Mutational analysis of a minibinder against a DUF5655 domain-containing protein

The target is a bacterial DUF5655 domain-containing protein, represented by the sequence: MDVDKALATQLANIEKRTGKTLAELQAIVQASGLTKHGECVNMLKTSLGMGHGDANTVVHTVKQLAVAGTASSARAPSTDRAESVPSDVLDALYSGAKTALRPIHDALLVRMHTLGAFESSPKKSYVSYRRSKQFCMIGPATNSRVEVGLNVRGLQAQDRLEELPAGQMCQYKVRVTDVSQVDDELIAWIALAYEGA

The starting design is an 81-residue minibinder: QNRLSRRVRRLLRRLLRRIRGRSQRRIRRLLRRYRRKLRRDPEFRGYSRREGRRYIDQLEEFVDMGVDEDDLRDYLENLLR

Co-folded model of the target and the binder:
Amino acid sequence: MDVDKALATQLANIEKRTGKTLAELQAIVQASGLTKHGECVNMLKTSLGMGHGDANTVVHTVKQLAVAGTASSARAPSTDRAESVPSDVLDALYSGAKTALRPIHDALLVRMHTLGAFESSPKKSYVSYRRSKQFCMIGPATNSRVEVGLNVRGLQAQDRLEELPAGQMCQYKVRVTDVSQVDDELIAWIALAYEGA
Amino acid sequence: QNRLSRRVRRLLRRLLRRIRGRSQRRIRRLLRRYRRKLRRDPEFRGYSRREGRRYIDQLEEFVDMGVDEDDLRDYLENLLR
Repeated sequence: MDVDKALATQLANIEKRTGKTLAELQAIVQASGLTKHGECVNMLKTSLGMGHGDANTVVHTVKQLAVAGTASSARAPSTDRAESVPSDVLDALYSGAKTALRPIHDALLVRMHTLGAFESSPKKSYVSYRRSKQFCMIGPATNSRVEVGLNVRGLQAQDRLEELPAGQMCQYKVRVTDVSQVDDELIAWIALAYEGA
Repeated sequence: QNRLSRRVRRLLRRLLRRIRGRSQRRIRRLLRRYRRKLRRDPEFRGYSRREGRRYIDQLEEFVDMGVDEDDLRDYLENLLR
């Protein structure tokens, strides 16, 4: 079965049925200001009379095009976070004595973008990372340490993976003092939190 | 399991609805109103008053740390699940 041929056929039929090109559909989704997959799907269904399968395919396809375009215009790796978290937000968060910690947060974002789509929501002292709900929070806890809070259950606490008391915002945290600690183990824990959100 | 007392659960559900669309300043004000309610309302006595105060204290601490509506909503929804 040629999945690419089936997709191309479906997209052609969508364009025929709606009278809009894929680029026009992408512009409509972008202009809506909606970021959640289900909201975009519902908007296309109500605005253009699309069937659910067609709307789902359009939202997936235009989000894939947006990701591909971002990768094609790659910059220095440590600064590729500008499109998902504004640089001035991170500049403010990692200022003064905390400036040296910025590369840790940048490295986390590079790895996190490989997990799939998510929303970045900057706060006063951290950035909240969300799908339907928060899956992690990242910020400078001290002048020498970034902390990654994880919303996930059922993990076994370890030296690096501290279980937090009940009533805290997250169930676990990981302390990160150097970019080398942004490793496969840490990303695996973030991925588990991501999959539950 | 959710072991919140029935009265505190109801109070937190109302709080969850009322933080909708509010700034941190308004949420902080709302939390102060609920602290007064816990202190004065005879419905809250003993354990339920202490339990309710602990959660209000925690929520105020979150707001002081810069947590706003979306993360507070997630926290409350998880707690009330």

All structures and binding outcomes described here are predictions, with no measured affinities to support them.

The first variant, R73E, is predicted to impair binding severely. In the starting design, R73 lies in helix 5 of the binder, near the like charge of target R130. A glutamate might be expected to turn that repulsion into attraction, yet the variant cannot be placed reliably on the target. The contacts leave this unexplained, and the starting design remains the parent.

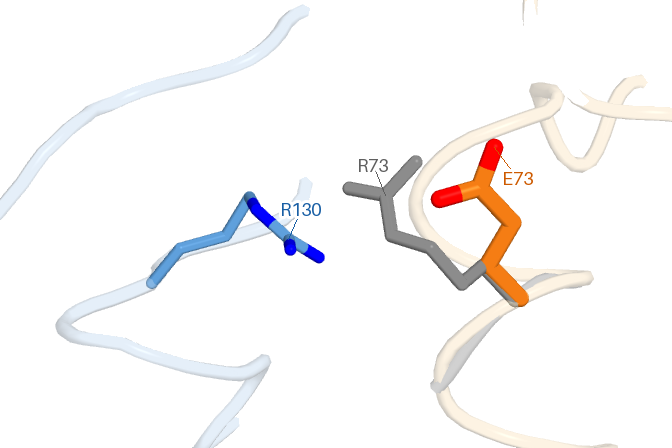
R73E overlaid on the parent's pose near target R130, with the old side chain gray, the new one orange and the target's residues blue. The close-ups each come from a single predicted structure, whose polar contacts are dashed; the description keeps to bonds found in a majority of the models.

With F62Y, D74E and Y75F together, predicted binding is much weaker. In the parent, F62 and Y75 rest against target Q168 and M169, and Y75 hydrogen-bonds to the backbone of target G167. Binder D74 forms a salt bridge with target R130 and a hydrogen bond to the Q134 backbone. Removing the tyrosine hydroxyl or lengthening the acid could disturb these interactions, but no dependable pose emerges to show how.

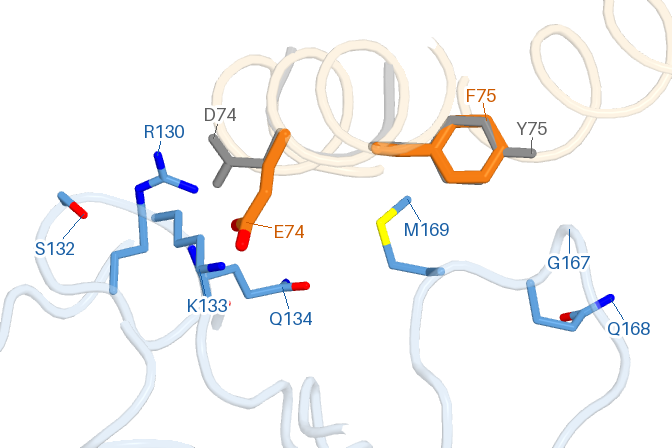
Y75F and D74E overlaid on the parent's pose, near target R130, S132 to Q134 and G167 to M169.

The combination of R54N, M65Q and D70R comes out far ahead in the prediction. In helix 4, M65 bonds to target S125 only through its backbone, whereas Q65 hydrogen-bonds to both the backbone and side chain of S125, lies against target Y126 and makes a main-chain bond with K124. An amide appears well suited to this polar loop. In helix 5, R70 gives up the aspartate's bonds to target S121, K123 and R130 for a salt bridge with E119, while still lying against R130. Position 54 makes no lasting contact in either form. Credit cannot be divided among the mutations, and all three pass into the new parent.

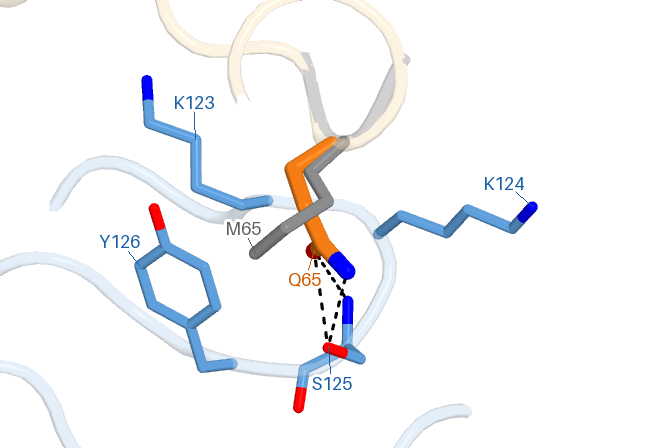
M65Q beside target K123 to Y126, with the previous binder overlaid on the new pose.

R35K is predicted to improve binding and is carried forward. Neither side chain at this helix 2 position touches the target consistently, so the effect is presumably indirect. Binder N54 now meets target P165, and binder Q58 settles against G167 and Q168, while the main-chain bonds from binder Q65 and G66 to target K124 and K123 disappear. Why so conservative a change should shift the interface is unclear.

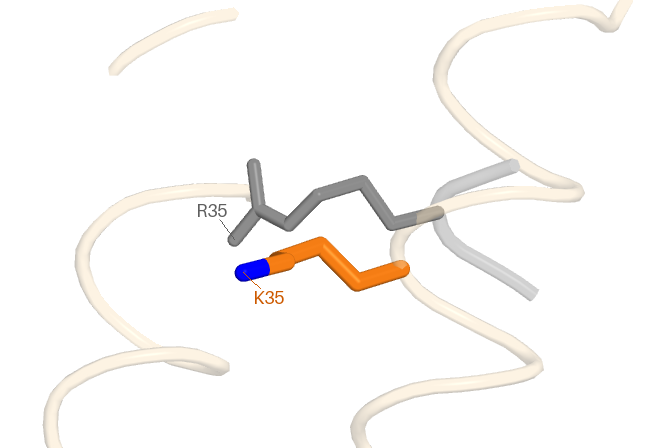
R35K, with the previous binder overlaid on the new pose and no target residue near enough to draw.

A variant carrying R70E, Y75F and R81M is far less likely to bind, by the model. Binder E70 pairs with target R130 in place of E119. F75 still covers target G167 to M169 but lacks the hydroxyl that bonds to the G167 backbone, and the binder's terminal residue no longer rests on target R153. Relieving the like-charge pairings at positions 70 and 81 apparently does not make up for these losses.

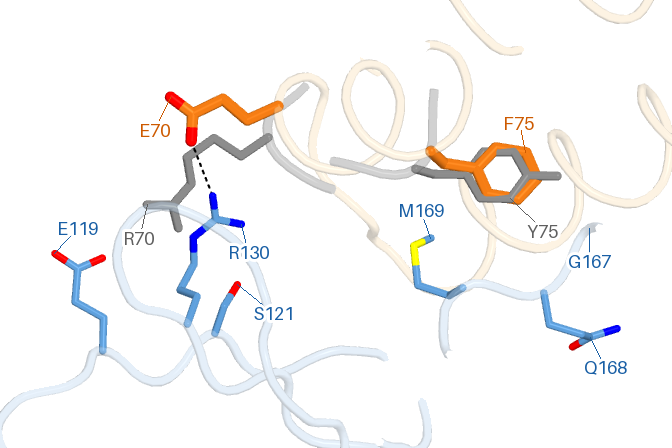
Y75F and R70E with target E119, S121, R130 and G167 to M169.

The set Q58M, D64K and L79F is computed to be strongly unfavorable. Q58, in helix 4, lies along target G167 to M169 and hydrogen-bonds to the M169 backbone; methionine has no amide and retains only the G167 contact. Binder position 64 just grazes target K124 with either charge, while F79 gains contact with G167. The loss of the glutamine is a plausible cause, although binder D74 also loses its bond to target Q134.

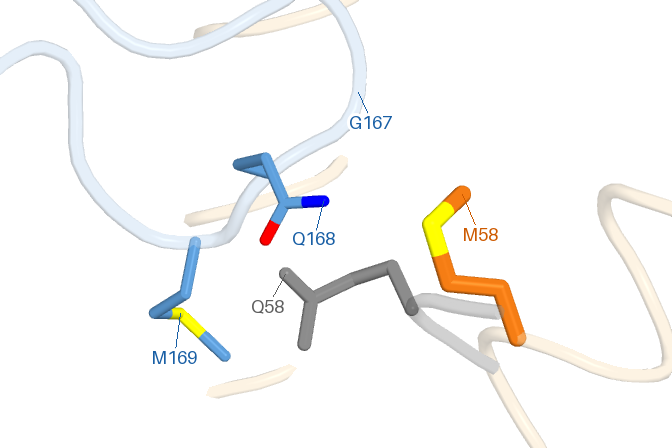
Q58M beside target G167, Q168 and M169.

For F62N, R70K and D71E, predicted binding is weaker than the parent's. Binder N62 still touches target M169, and the longer E71 reaches target R130 while keeping the salt bridge with K123. Binder K70, however, trades the salt bridge with target E119 for a hydrogen bond to the S132 backbone. That exchange, along with reduced contact between helix 4 and target P165, G167 and Q168, may outweigh the new ion pair.

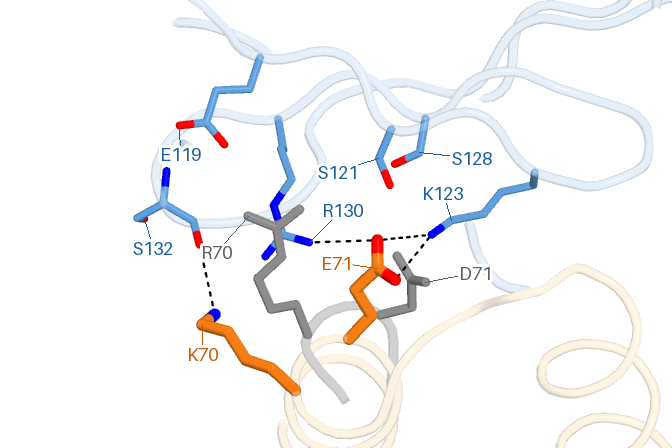
D71E and R70K among target E119, S121, K123, S128, R130 and S132.

Introducing Y75E, L79Y and R81W leaves the variant far behind in the prediction. Glutamate replaces the ring that covers target G167 to M169, and bulky aromatics replace a leucine at the edge of G167 and an arginine against target R153. A charged group is probably a poor substitute for that ring, but the bound arrangement is too uncertain for new contacts to be read.

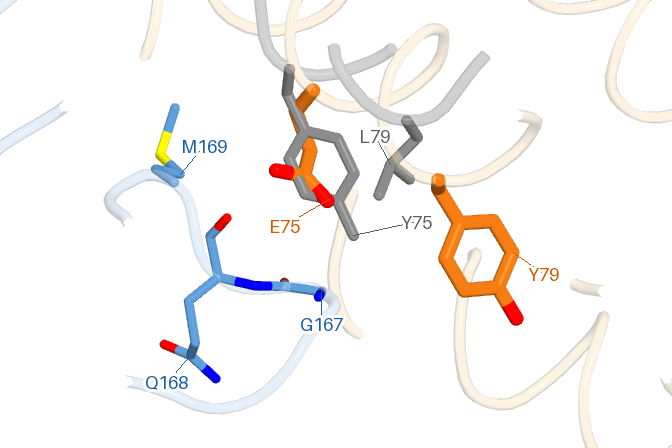
Y75E and L79Y near target G167, Q168 and M169.

Together, V67W, D71E and D74W are predicted to impair binding greatly. In the binder loop between helices 4 and 5, V67 only brushes target Y126, whereas W67 hydrogen-bonds to it and contacts target K123, Q134 and M169. Binder E71 again adds a salt bridge with target R130. W74 lies against R130 and K133 but loses the aspartate's salt bridge and its bond to the Q134 backbone, and binder Q58 loses its bond to M169. Added bulk seems not to compensate for these specific polar interactions.

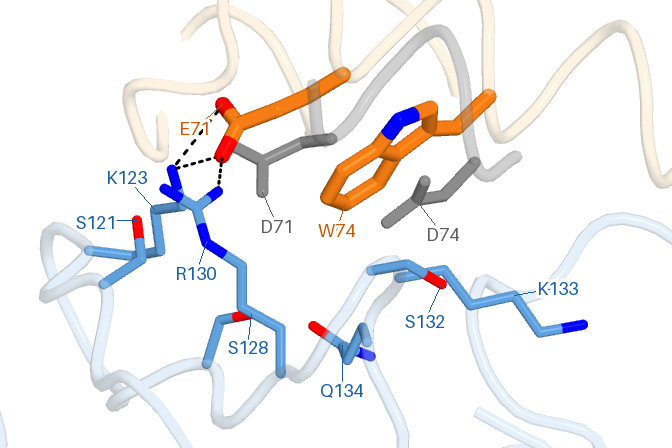
D74W and D71E with target residues including K123, R130, K133 and Q134.

Q58N, Y75T and R81Y make the design much less likely to bind, by the model. Asparagine keeps the amide of binder Q58 but is a methylene shorter, and threonine is far smaller than Y75. Both now scarcely reach the target loop around G167, and neither bonds to its backbone, which suggests that reach matters as well as polarity. Binder Y81 also loses touch with target R153.

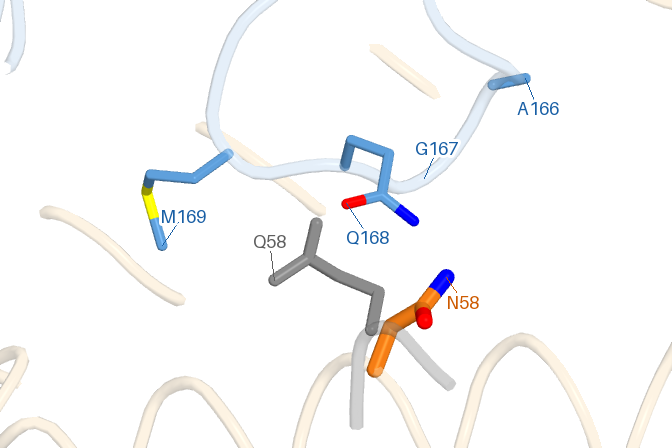
Q58N alongside target A166 to M169.

Y75W alone leaves predicted binding essentially unchanged. Tryptophan preserves the hydrogen bond to the backbone of target G167 and the packing against M169, though not the packing against G167 and Q168. A large ring bearing a hydrogen-bond donor therefore seems sufficient here. The parent keeps its tyrosine.

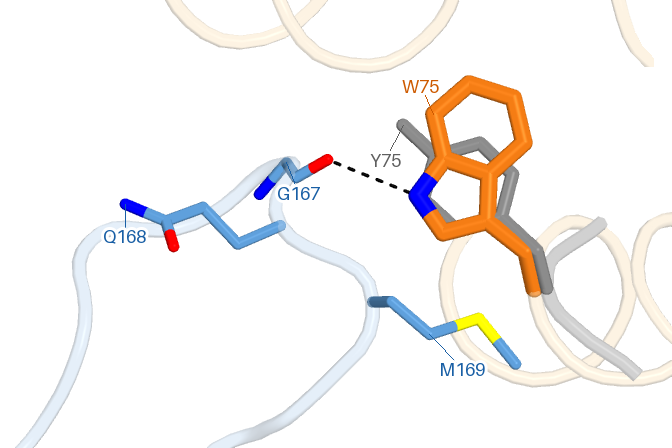
Y75W next to target G167, Q168 and M169.

The variant with V67L, D74P and Y75L is computed to be highly unfavorable. Both leucines touch target M169, but L75 cannot bond to the G167 backbone. Proline forfeits the contacts of binder D74 with target R130, K133 and Q134, and, lacking a backbone NH, may also distort helix 5. Binder N54, Y55 and Q58 lose contacts with target P165 or G167 as well.

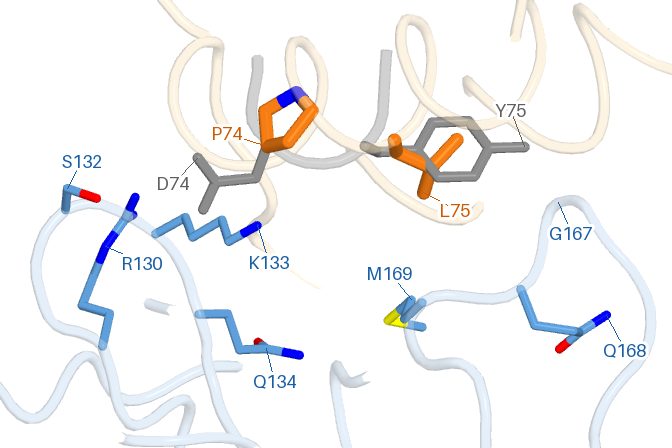
Y75L and D74P with target R130, S132 to Q134 and G167 to M169.

Q1S comes out level with the parent in the prediction and is not retained. The binder's first residue makes no persistent contact with the target as either glutamine or serine, consistent with a neutral result.

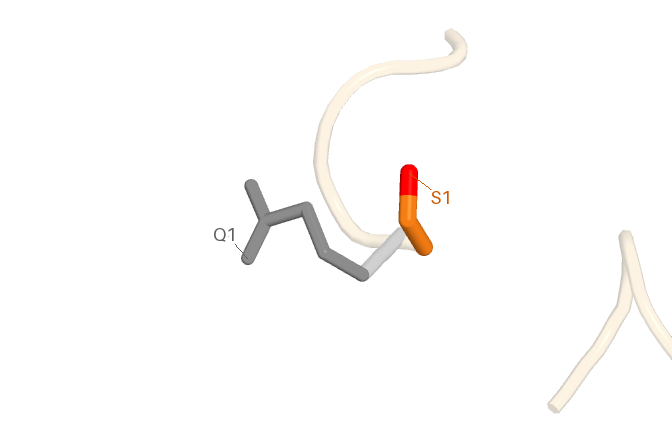
Q1S, with no target residue close enough to be shown.

When R73E is made in the current parent, predicted binding is again much weaker. Binder E73 forms no salt bridge with target R130, nor any other stable contact, and binder N54 and Q58 lose their packing against target P165, G167 and Q168. Arginine may help to maintain the binder's own structure or charge balance, although its contacts with the target do not establish this.

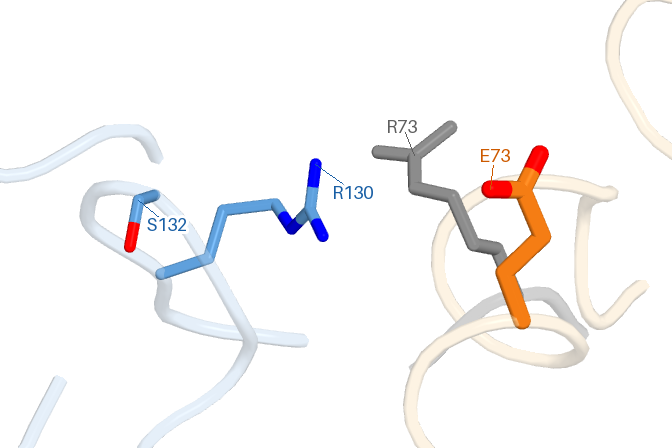
R73E near target R130 and S132.

Combining Y55W, Q65D and D74S is predicted to impair binding sharply. In helix 4, W55 keeps the tyrosine's contact with target G167 but not with A166. The shorter D65 has only a main-chain bond to target K124, losing the glutamine's side-chain bonds to K124 and S125 and its contact with Y126. Binder S74 merely skims target K133 and no longer holds R130 or Q134. Either set of polar losses could account for the result.

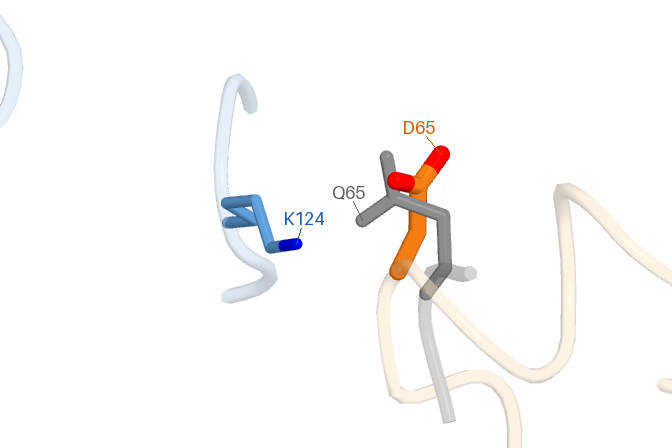
Q65D beside target K124, with the parent overlaid on the variant's pose.

The pair E60D and G66E is computed to be favorable, and this variant becomes the parent. Position 60, in helix 4, has no sustained target contact before or after. In the following loop, E66 lies against target K124, where glycine made no steady contact. An acid plausibly suits this lysine-bearing loop, although no salt bridge is seen and a contribution from E60D cannot be excluded.

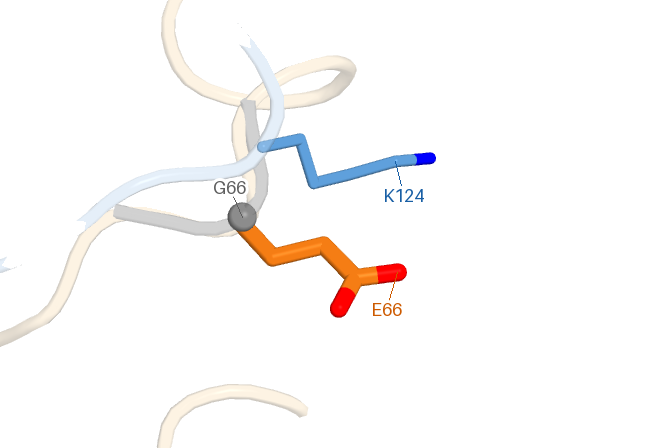
G66E next to target K124.

With R26E, F62M and Y75W, the design is about as likely to bind as the parent, by the model. Position 26, in helix 2, stays out of the interface. Binder M62 takes over the phenylalanine's contact with target M169, and W75 again touches M169 and bonds to the G167 backbone. Binder D71 gains a salt bridge with target R130 without evident net benefit, and the mutations are not kept.

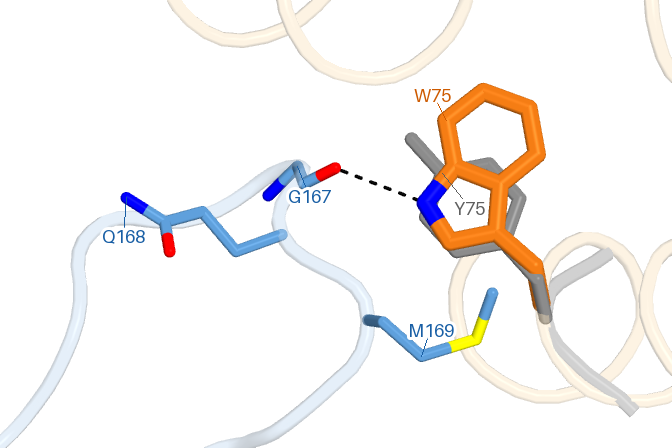
Y75W with target G167 to M169.

The best design overall carries R35K, R54N, E60D, M65Q, G66E and D70R. Its interface is modelled with confidence, and its predicted binding is far stronger than that of the starting design.

Its sequence is: QNRLSRRVRRLLRRLLRRIRGRSQRRIRRLLRRYKRKLRRDPEFRGYSRREGRNYIDQLDEFVDQEVDERDLRDYLENLLR

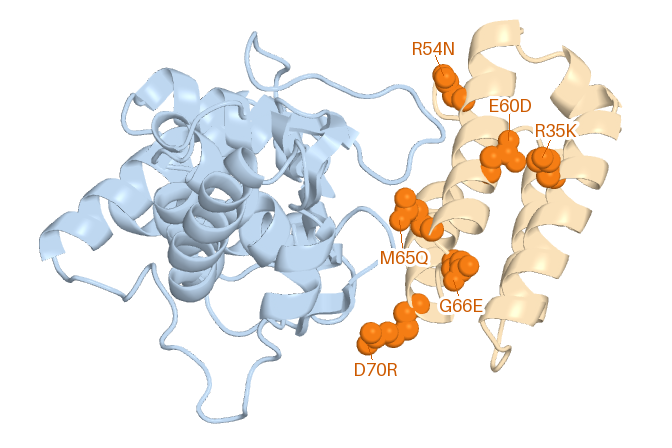
The final complex, with the target pale blue, the binder pale orange and side chains that differ from the start as orange spheres.

The predictions favor a binder whose helices 4 and 5 hydrogen-bond to the target's loop backbones. At target P165 to M169, this means a full-length glutamine at binder position 58 and an aromatic donor, tyrosine or tryptophan, at 75, supported by N54, Y55 and a hydrophobic phenylalanine or methionine at 62. At target K123 to Y126, they favor binder Q65 and E66, with D68 and D71 pairing with K123. Along helix 5, they favor arginine at 70 to reach target E119 and aspartate at 74 to hold R130 and the Q134 backbone, while binder N78 and R81 meet target R153.

The clearest change to avoid is R73E, which is strongly unfavorable on its own in the predictions despite the nearby positive charge. Variants that shorten position 58 or 65, replace D74 or remove the aromatic donor at 75 also come out far behind, although these preferences are inferred from mutations made in combination.